Engineer: The target is a YopX domain-containing protein from Eubacteriales, possibly just one domain of it: MKFRAWDKSDRVMCKVAYLKLSEVQYMNVGYRKNINGKTIDENALLDENLSGTCVLMRYTGKHDMAGKEVYEGDVIENPGGIRMEIKYGLYDAYCPADRCNMDSVGFYAAGVGLPEMPIGCLEDYAVVVGNVWENPELLSKQN

The starting design is a 92-residue minibinder: SSYKLSVTREEALEILDELIPPLEEAVDELAEEDGVELSEEERKEAFDAFQQGIYEAIMFGGYVDKAELMKPERMRRIWDEFKERIERARAR

This is the structural model for those sequences.
């Protein structure tokens, strides 16, 4: 499993070096940030939402149309210009094969005026245009 | 001005319903082409995966043309992802 980390203090997206579950069942993340050409090693304790002095984001295992790796928190855009956020968690999934909704846990896309749906094969329609940490305005200015 | 893809779930399901027979054929053709023998349960799971993939292409991608939805590249991609999933499951 692959991750990235948003350092809240310096507002920079960082590569993760390690993850450890401590003996008291909370998570430590080690990551490196580059500030003015200088590499700084950081360590943070994370809560059950993968948040603390940094936010940890999961790699989805999927690529967009351009071959870019897609992470939790990414903003994708479809051919019609509709933007969606990639999220992880519990969502109400519609199953077209069974024609019913069911609770699901996993990666999903959420956008204004769209149902929450599993992310499937993002290569068919998605281009990553940013993420909610570096580009917080992307979804609020969609219209 | 934004282009609004207002394909409703109802519209997407109507399109999907018309594609059910060719999707069933696609599952069987791709399994035979790749030499993969599917159990009855696995065949149903493959068909469900194709329905999900087409539904996503309509709802997220805004594609509504049946020839576009049934493009060989899309069919192969959905099948390859499914095949990888069952190969992992069988290895356990």
């Amino acid at each position: 499993m692959k991750f990235r980390a948003w350092d809240k203090s310096d507002r920079v997206m960082c590569k993760v070096a390690y993850l450890k579950l401590s003996e008291v069942q909370y998570m430590n993340v080690g990551y490196r940030k580059n500030i003015n050409g200088k590499t700084i090693d950081e360590n943070a304790l994370l809560d059950e939402n993968l948040s603390g002095t940094c936010v940890l984001m999961r790699y989805t295992g999927k690529h967009d149309m351009a071959g870019k790796e897609v992470y939790e928190g990414d903003v994708i855009e479809n051919p019609g210009g509709i933007r969606m956020e990639i999220k992880y968690g519990l969502y109400d999934a519609y199953c077209p094969a069974d024609r019913c909704n069911m609770d699901s846990v996993g990666f999903y896309a959420a956008g204004v005026g769209l149902p929450e749906m599993p992310i499937g094969c993002l290569e068919d329609y998605a281009v990553v245009v940013g993420n909610v940490w570096e580009n917080p305005e992307l979804l609020s200015k969609q219209n | 001005s934004s282009y609004k893809l207002s394909v409703t779930r109802e519209e997407a399901l109507e399109i999907l319903d018309e594609l059910i027979p060719p999707l069933e054929e696609a599952v069987d053709e791709l399994a035979e082409e790749d030499g993969v023998e599917l159990s009855e349960e696995e065949r149903k799971e493959a068909f469900d995966a194709f329905q999900q993939g087409i539904y996503e292409a309509i709802m997220f991608g805004g594609y509504v043309d049946k020839a576009e939805l049934m493009k060989p590249e899309r069919m192969r991609r959905i099948w390859d992802e499914f095949k990888e999933r069952i190969e992992r499951a069988r290895a356990r």

Where does it sit?

Analyst: On strands and loops spanning target N78 to M84, Y94 to R99 and A109 to Y125, including a short acidic helix. Every structure and binding effect discussed here is computed, not measured.

Engineer: Binder loop residue S6 has no steady contact, and M59 in helix 2 rests on target P115 and M117. Would S6H/M59I be expected to raise or lower binding?

Analyst: Raise it, most likely, so this mutant becomes the template, the design we build on. I59 keeps both partners, H6 grazes target G113, and binder E56 gains contacts with target I119 and G120. Isoleucine may seat the helix better, but either replacement could be responsible.

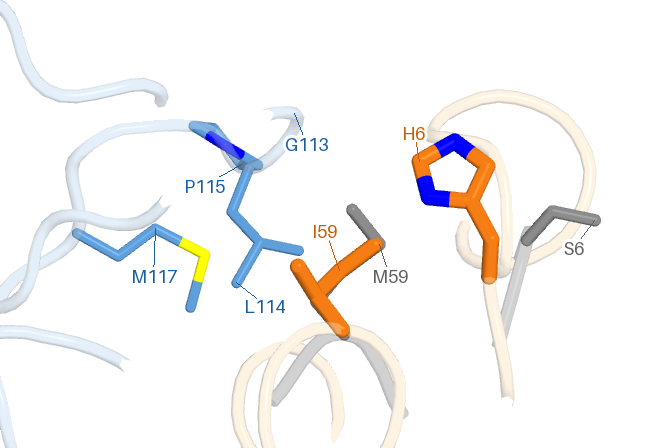
S6H/M59I near target G113, P115 and M117, with old side chains gray, new ones orange and target residues blue. Dashes in these pictures mark polar contacts in a single prediction; some don't hold up in repeat predictions, and the text doesn't count them.

Engineer: Binder D17 in helix 1 forms a salt bridge with target R99, and G61 in helix 2 brushes target N78, P79 and Y125. Verdict on D17Q/G61M?

Analyst: Predicted to be strongly detrimental. No reliable pose emerges, so the lost charge and crowding at the former glycine are only possible causes.

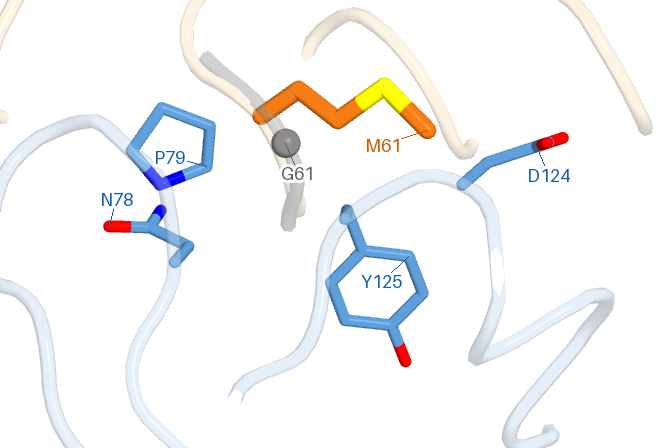
G61M near target N78, P79 and Y125.

Engineer: Binder F60 in helix 2 lies against target M84, A109, L114, M117 and Y125, its backbone hydrogen-bonded to N78. How would F60Y change engagement?

Analyst: It leaves modelled engagement about unchanged. Tyrosine keeps those contacts and adds hydrogen bonds to the target backbone at A109, P115 and M117, which may only repay the cost of burying its hydroxyl.

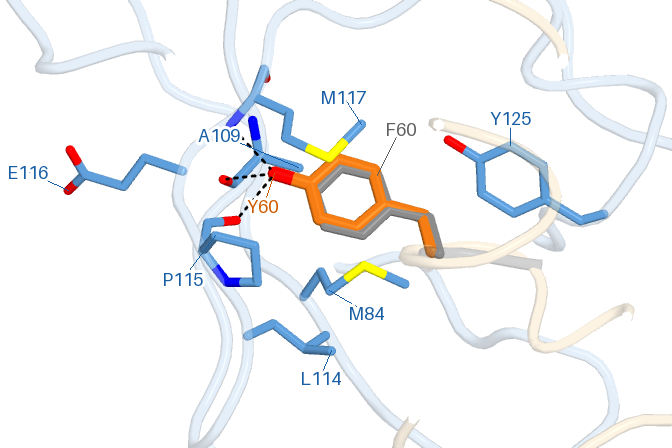
F60Y among target A109, P115 and M117.

Engineer: How does F60P, removing that same ring, fare against the template?

Analyst: About equally, by prediction. Proline retains target N78, M84, M117 and Y125 but loses A109 and L114, suggesting those two are dispensable.

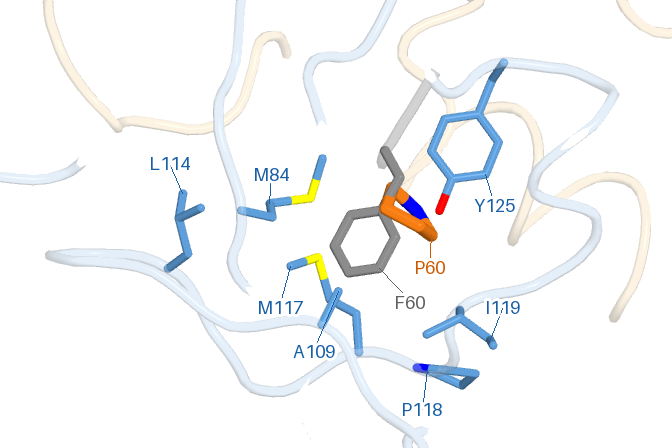
F60P among target M84, M117 and Y125.

Engineer: How does binding shift, if at all, with F60L in that pocket?

Analyst: It is predicted to shift upward, giving a new template. Leucine touches the same residues as proline. It may fit more comfortably than an aromatic ring while suiting a helix better than proline.

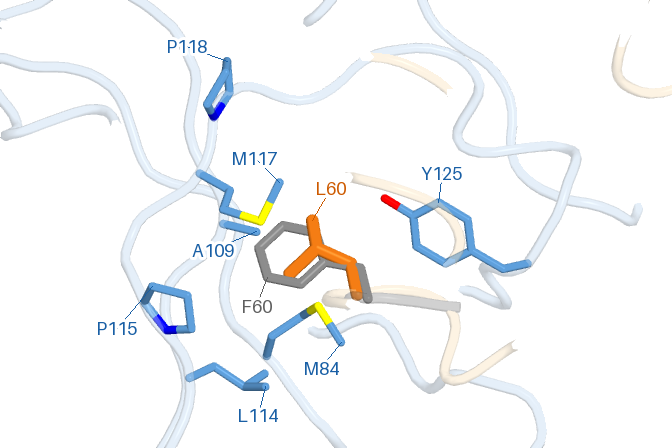
F60L among target M84, M117 and Y125.

Engineer: Binder I59 touches target P115 and M117, while R77 in helix 4 forms salt bridges with target E123 and D124. Would I59F/R77E raise or lower predicted binding?

Analyst: Lower it sharply. F59 keeps the same partners, while E77 loses both bridges and touches target C121. Charge reversal beside an acidic helix is the likelier cause, though it isn't isolated.

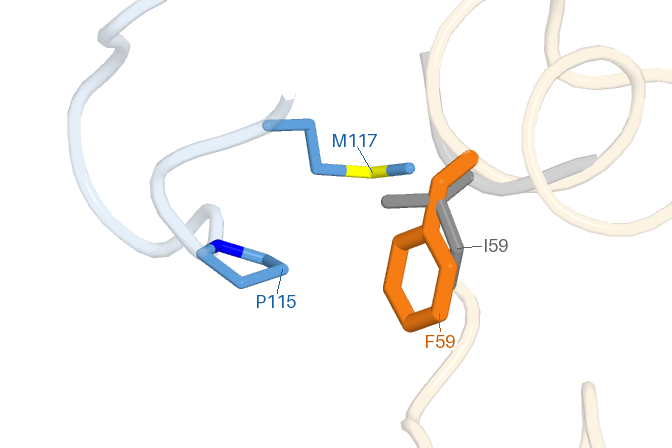
I59F beside target P115 and M117.

Engineer: Binder A57 in helix 2 makes no lasting contact. Verdict on A57L?

Analyst: Beneficial in the prediction, and it joins the template. Leucine reaches target C121 and D124, whose backbones gain hydrogen bonds from binder E56 and R74, respectively. It probably fills a gap and steadies its neighbours.

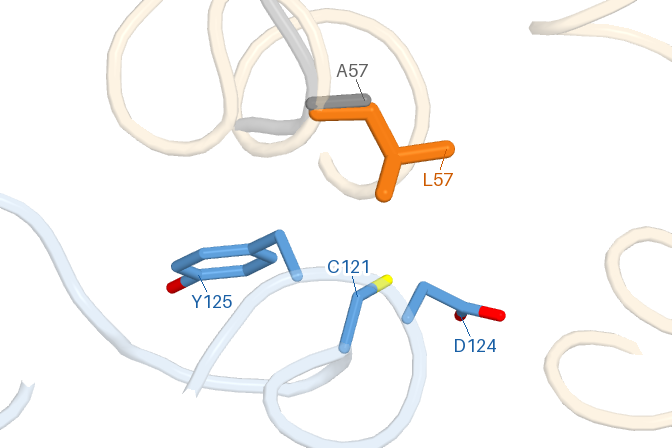
A57L beside target C121, D124 and Y125.

Engineer: Binder loop residue L5 rests on target G80 and I82, and G61 skims target N78, P79 and Y125. How would L5R/G61S change engagement?

Analyst: It greatly weakens modelled engagement. R5 keeps I82 and hydrogen-bonds to the G80 backbone. S61 presses on target Y125, which binder E56 no longer holds. Serine may crowd that spot, but arginine could contribute.

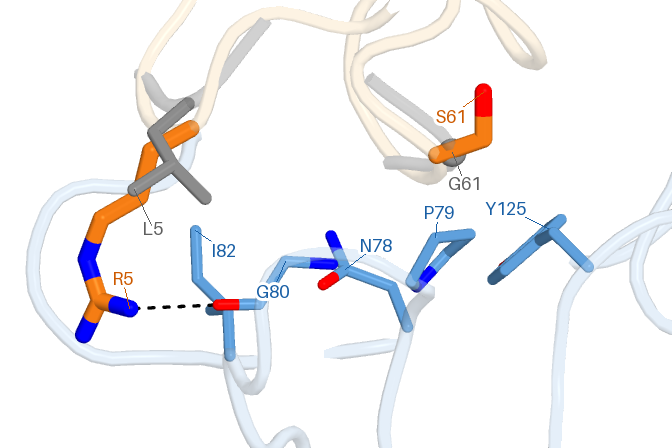
L5R/G61S near target G80, I82 and Y125.

Engineer: Binder E56 in helix 2 lies along target I119, G120, C121 and Y125, hydrogen-bonding to Y125 and the G120 and C121 backbone. How does E56Y fare?

Analyst: Worse, by prediction. Tyrosine instead meets target M117 and P118 and bonds to the Y94 backbone, and the binder shifts. The ring seems too bulky for the glutamate's niche.

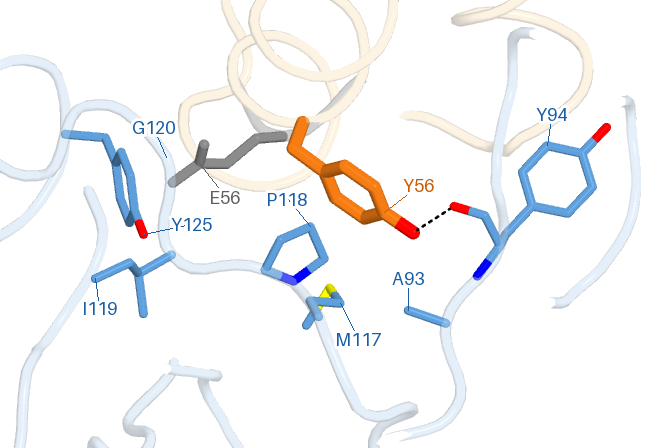
E56Y near target Y94, M117 and P118.

Engineer: Back at binder L5, on target G80 and I82, does binding shift with L5Y?

Analyst: No real shift is predicted. Tyrosine only grazes I82, suggesting that this packing contributes little.

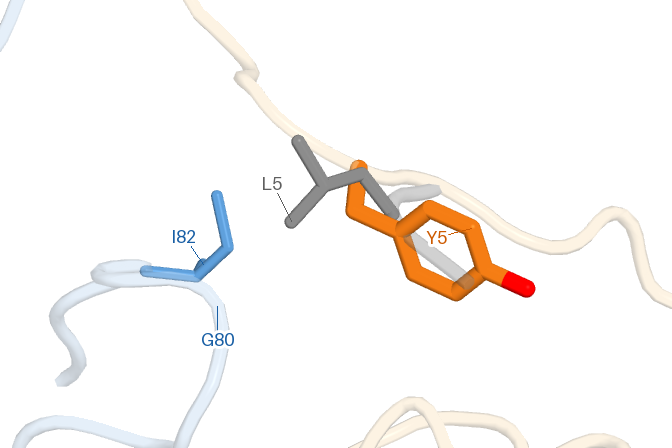
L5Y beside target G80 and I82.

Engineer: Binder L60 sits against target M84, M117 and Y125, with its backbone bond to N78. Would L60P be expected to raise or lower binding?

Analyst: Lower it, most likely by a lot. Proline keeps those contacts, but binder E56 loses target I119 and its bonds to G120 and C121. Proline matched phenylalanine earlier, but here it replaces the better leucine, in a template containing L57. It may distort the helical turn that positions E56.

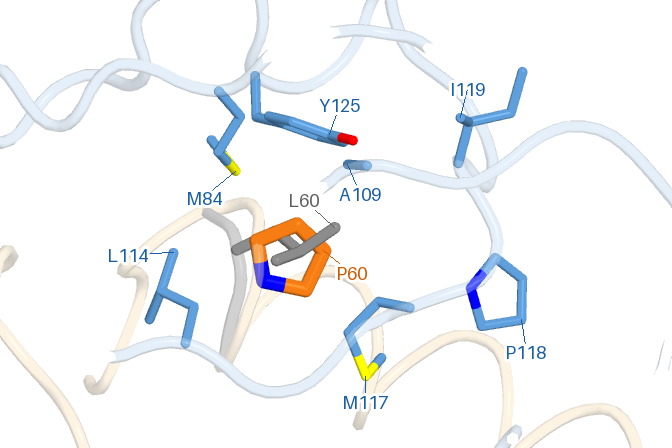
L60P among target M84, M117, I119 and Y125.

Engineer: Binder L13 in helix 1 leans on target Y94 and R99. Verdict on L13F?

Analyst: Detrimental, as computed. Phenylalanine keeps both partners, so the contacts don't explain the drop.

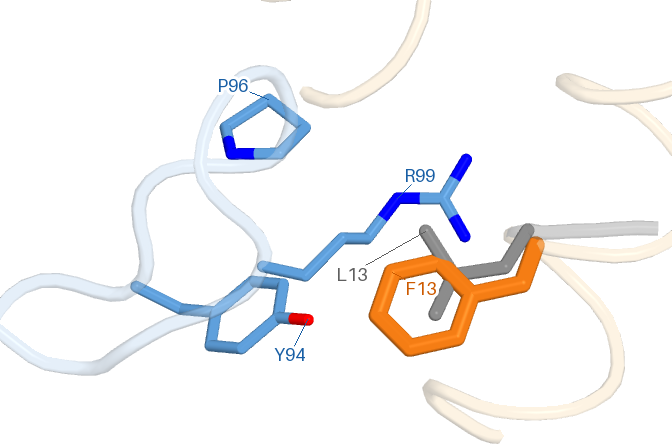
L13F beside target Y94, P96 and R99.

Engineer: Binder E56 holds the target's G120 loop, and L60 occupies the pocket by target M84. How would E56Q/L60H change engagement?

Analyst: It weakens predicted engagement severely. Q56 bonds to target P118, G120 and Y125, and H60 adds target A109, L114 and a bond to the P115 backbone. However, binder positions 56, 57 and 78 all lose target C121. That loss or burying a polar histidine may contribute.

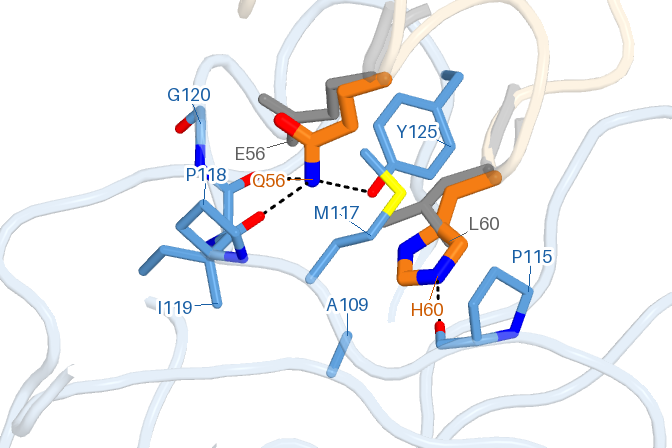
E56Q/L60H near target P115, P118, G120 and Y125.

Engineer: Next to E56 and its loop contacts, binder L57 covers target C121 and D124. How does the E56D/L57A mutant fare?

Analyst: It is expected to fare worse. D56 loses the hydrogen bonds and only brushes target M117 and G120, while A57 scarcely reaches D124. Both are probably too short, though their effects aren't separated here.

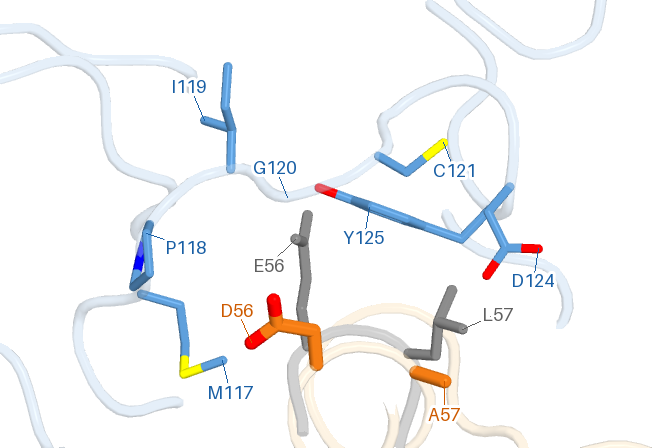
E56D/L57A near target G120, C121 and D124.

Engineer: Does binding shift with E56N alone, given the glutamate's bonds to target G120, C121 and Y125?

Analyst: Predicted binding stays about level. Asparagine trades them for contact with target M117 and a bond to the P118 backbone, while binder L57 and I78 lose target C121. New packing, binder Q52 on target P118 and binder L60 on target A109, may compensate. The glutamate's network is apparently replaceable.

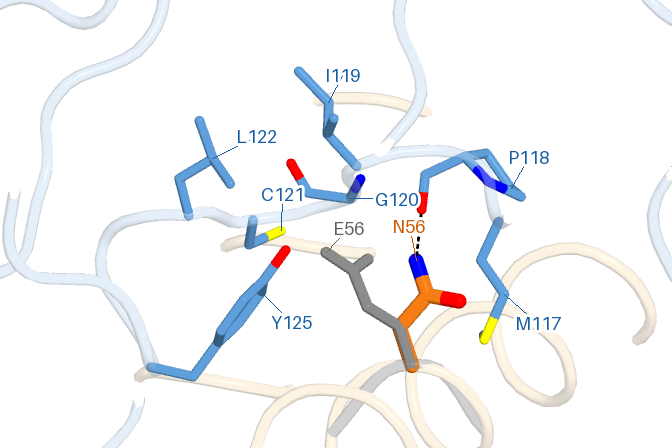
E56N near target M117, P118 and C121.

Engineer: Binder L57 touches target C121 and D124, and binder loop residue G62 just reaches target N78. Would L57F/G62H raise or lower expected binding?

Analyst: Lower it substantially. F57 keeps only D124, H62 meets target P79, and binder Y3 and L5 lose their hold on target P79, G80 and I82. Added bulk at either position may push the edge of the interface apart.

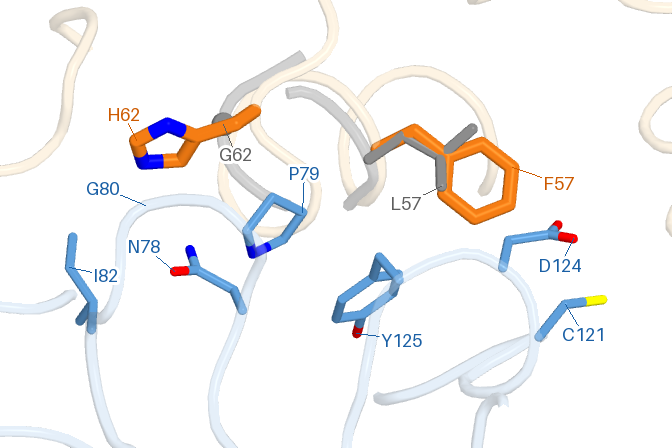
L57F/G62H near target P79, I82, C121 and D124.

Engineer: Binder L60 contacts target M84, M117 and Y125, and binder R77 pairs with target E123 and D124. Verdict on L60F/R77E?

Analyst: Predicted to be detrimental. F60 regains target A109 and L114, but E77 sits close to both acids and probably repels them. Phenylalanine already trailed leucine, so both replacements may cost something.

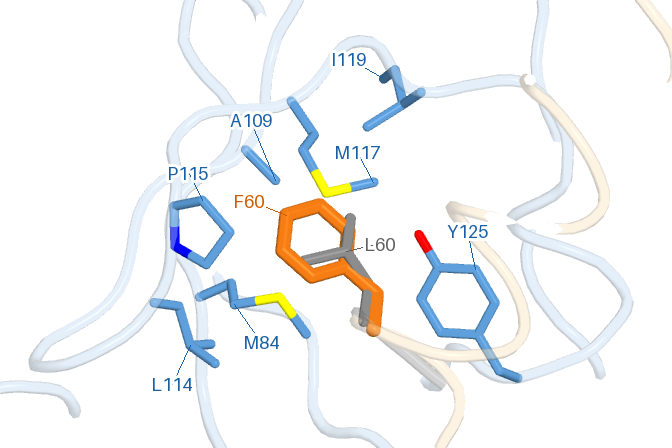
L60F among target M84, A109, L114 and M117.

Engineer: Which design comes out best overall?

Analyst: The one carrying S6H/A57L/M59I/F60L, predicted to bind far better than the start, with a confidently modelled interface: SSYKLHVTREEALEILDELIPPLEEAVDELAEEDGVELSEEERKEAFDAFQQGIYELIILGGYVDKAELMKPERMRRIWDEFKERIERARAR

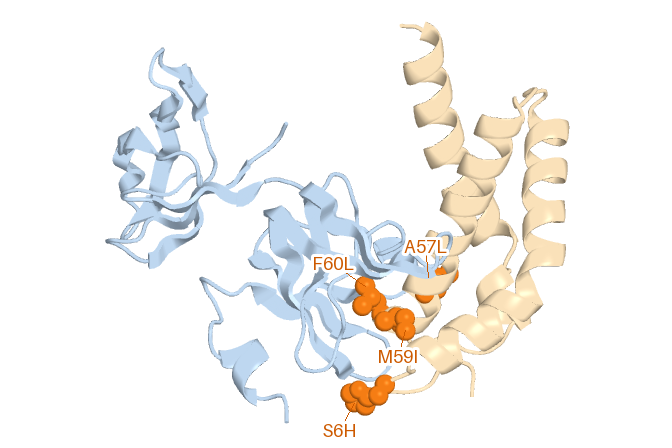
The final complex, with the target pale blue, the binder pale orange and the side chains of S6H/A57L/M59I/F60L as orange spheres.

Engineer: What does this target want from a binder?

Analyst: The predictions favor medium-sized aliphatic side chains on binder helix 2: leucine at 57 against target C121 and D124, and leucine at 60 against target M84, M117 and Y125. Isoleucine fits at 59, though its gain is inseparable from S6H. Binder position 56 suits a polar group that reaches the target's loop backbone, either glutamate or asparagine.

Around that core, they favor keeping binder L13 on target Y94 and R99, and probably the salt bridges from binder R77 to target E123 and D124 and from binder D17 to target R99.

They disfavor phenylalanine at binder position 13, tyrosine at 56 and proline in place of L60. An acid at 77, histidine at 60 and side chains on glycines 61 and 62 also look risky, though each appears only alongside another replacement. Extra contacts or hydrogen bonds alone don't ensure better predicted binding.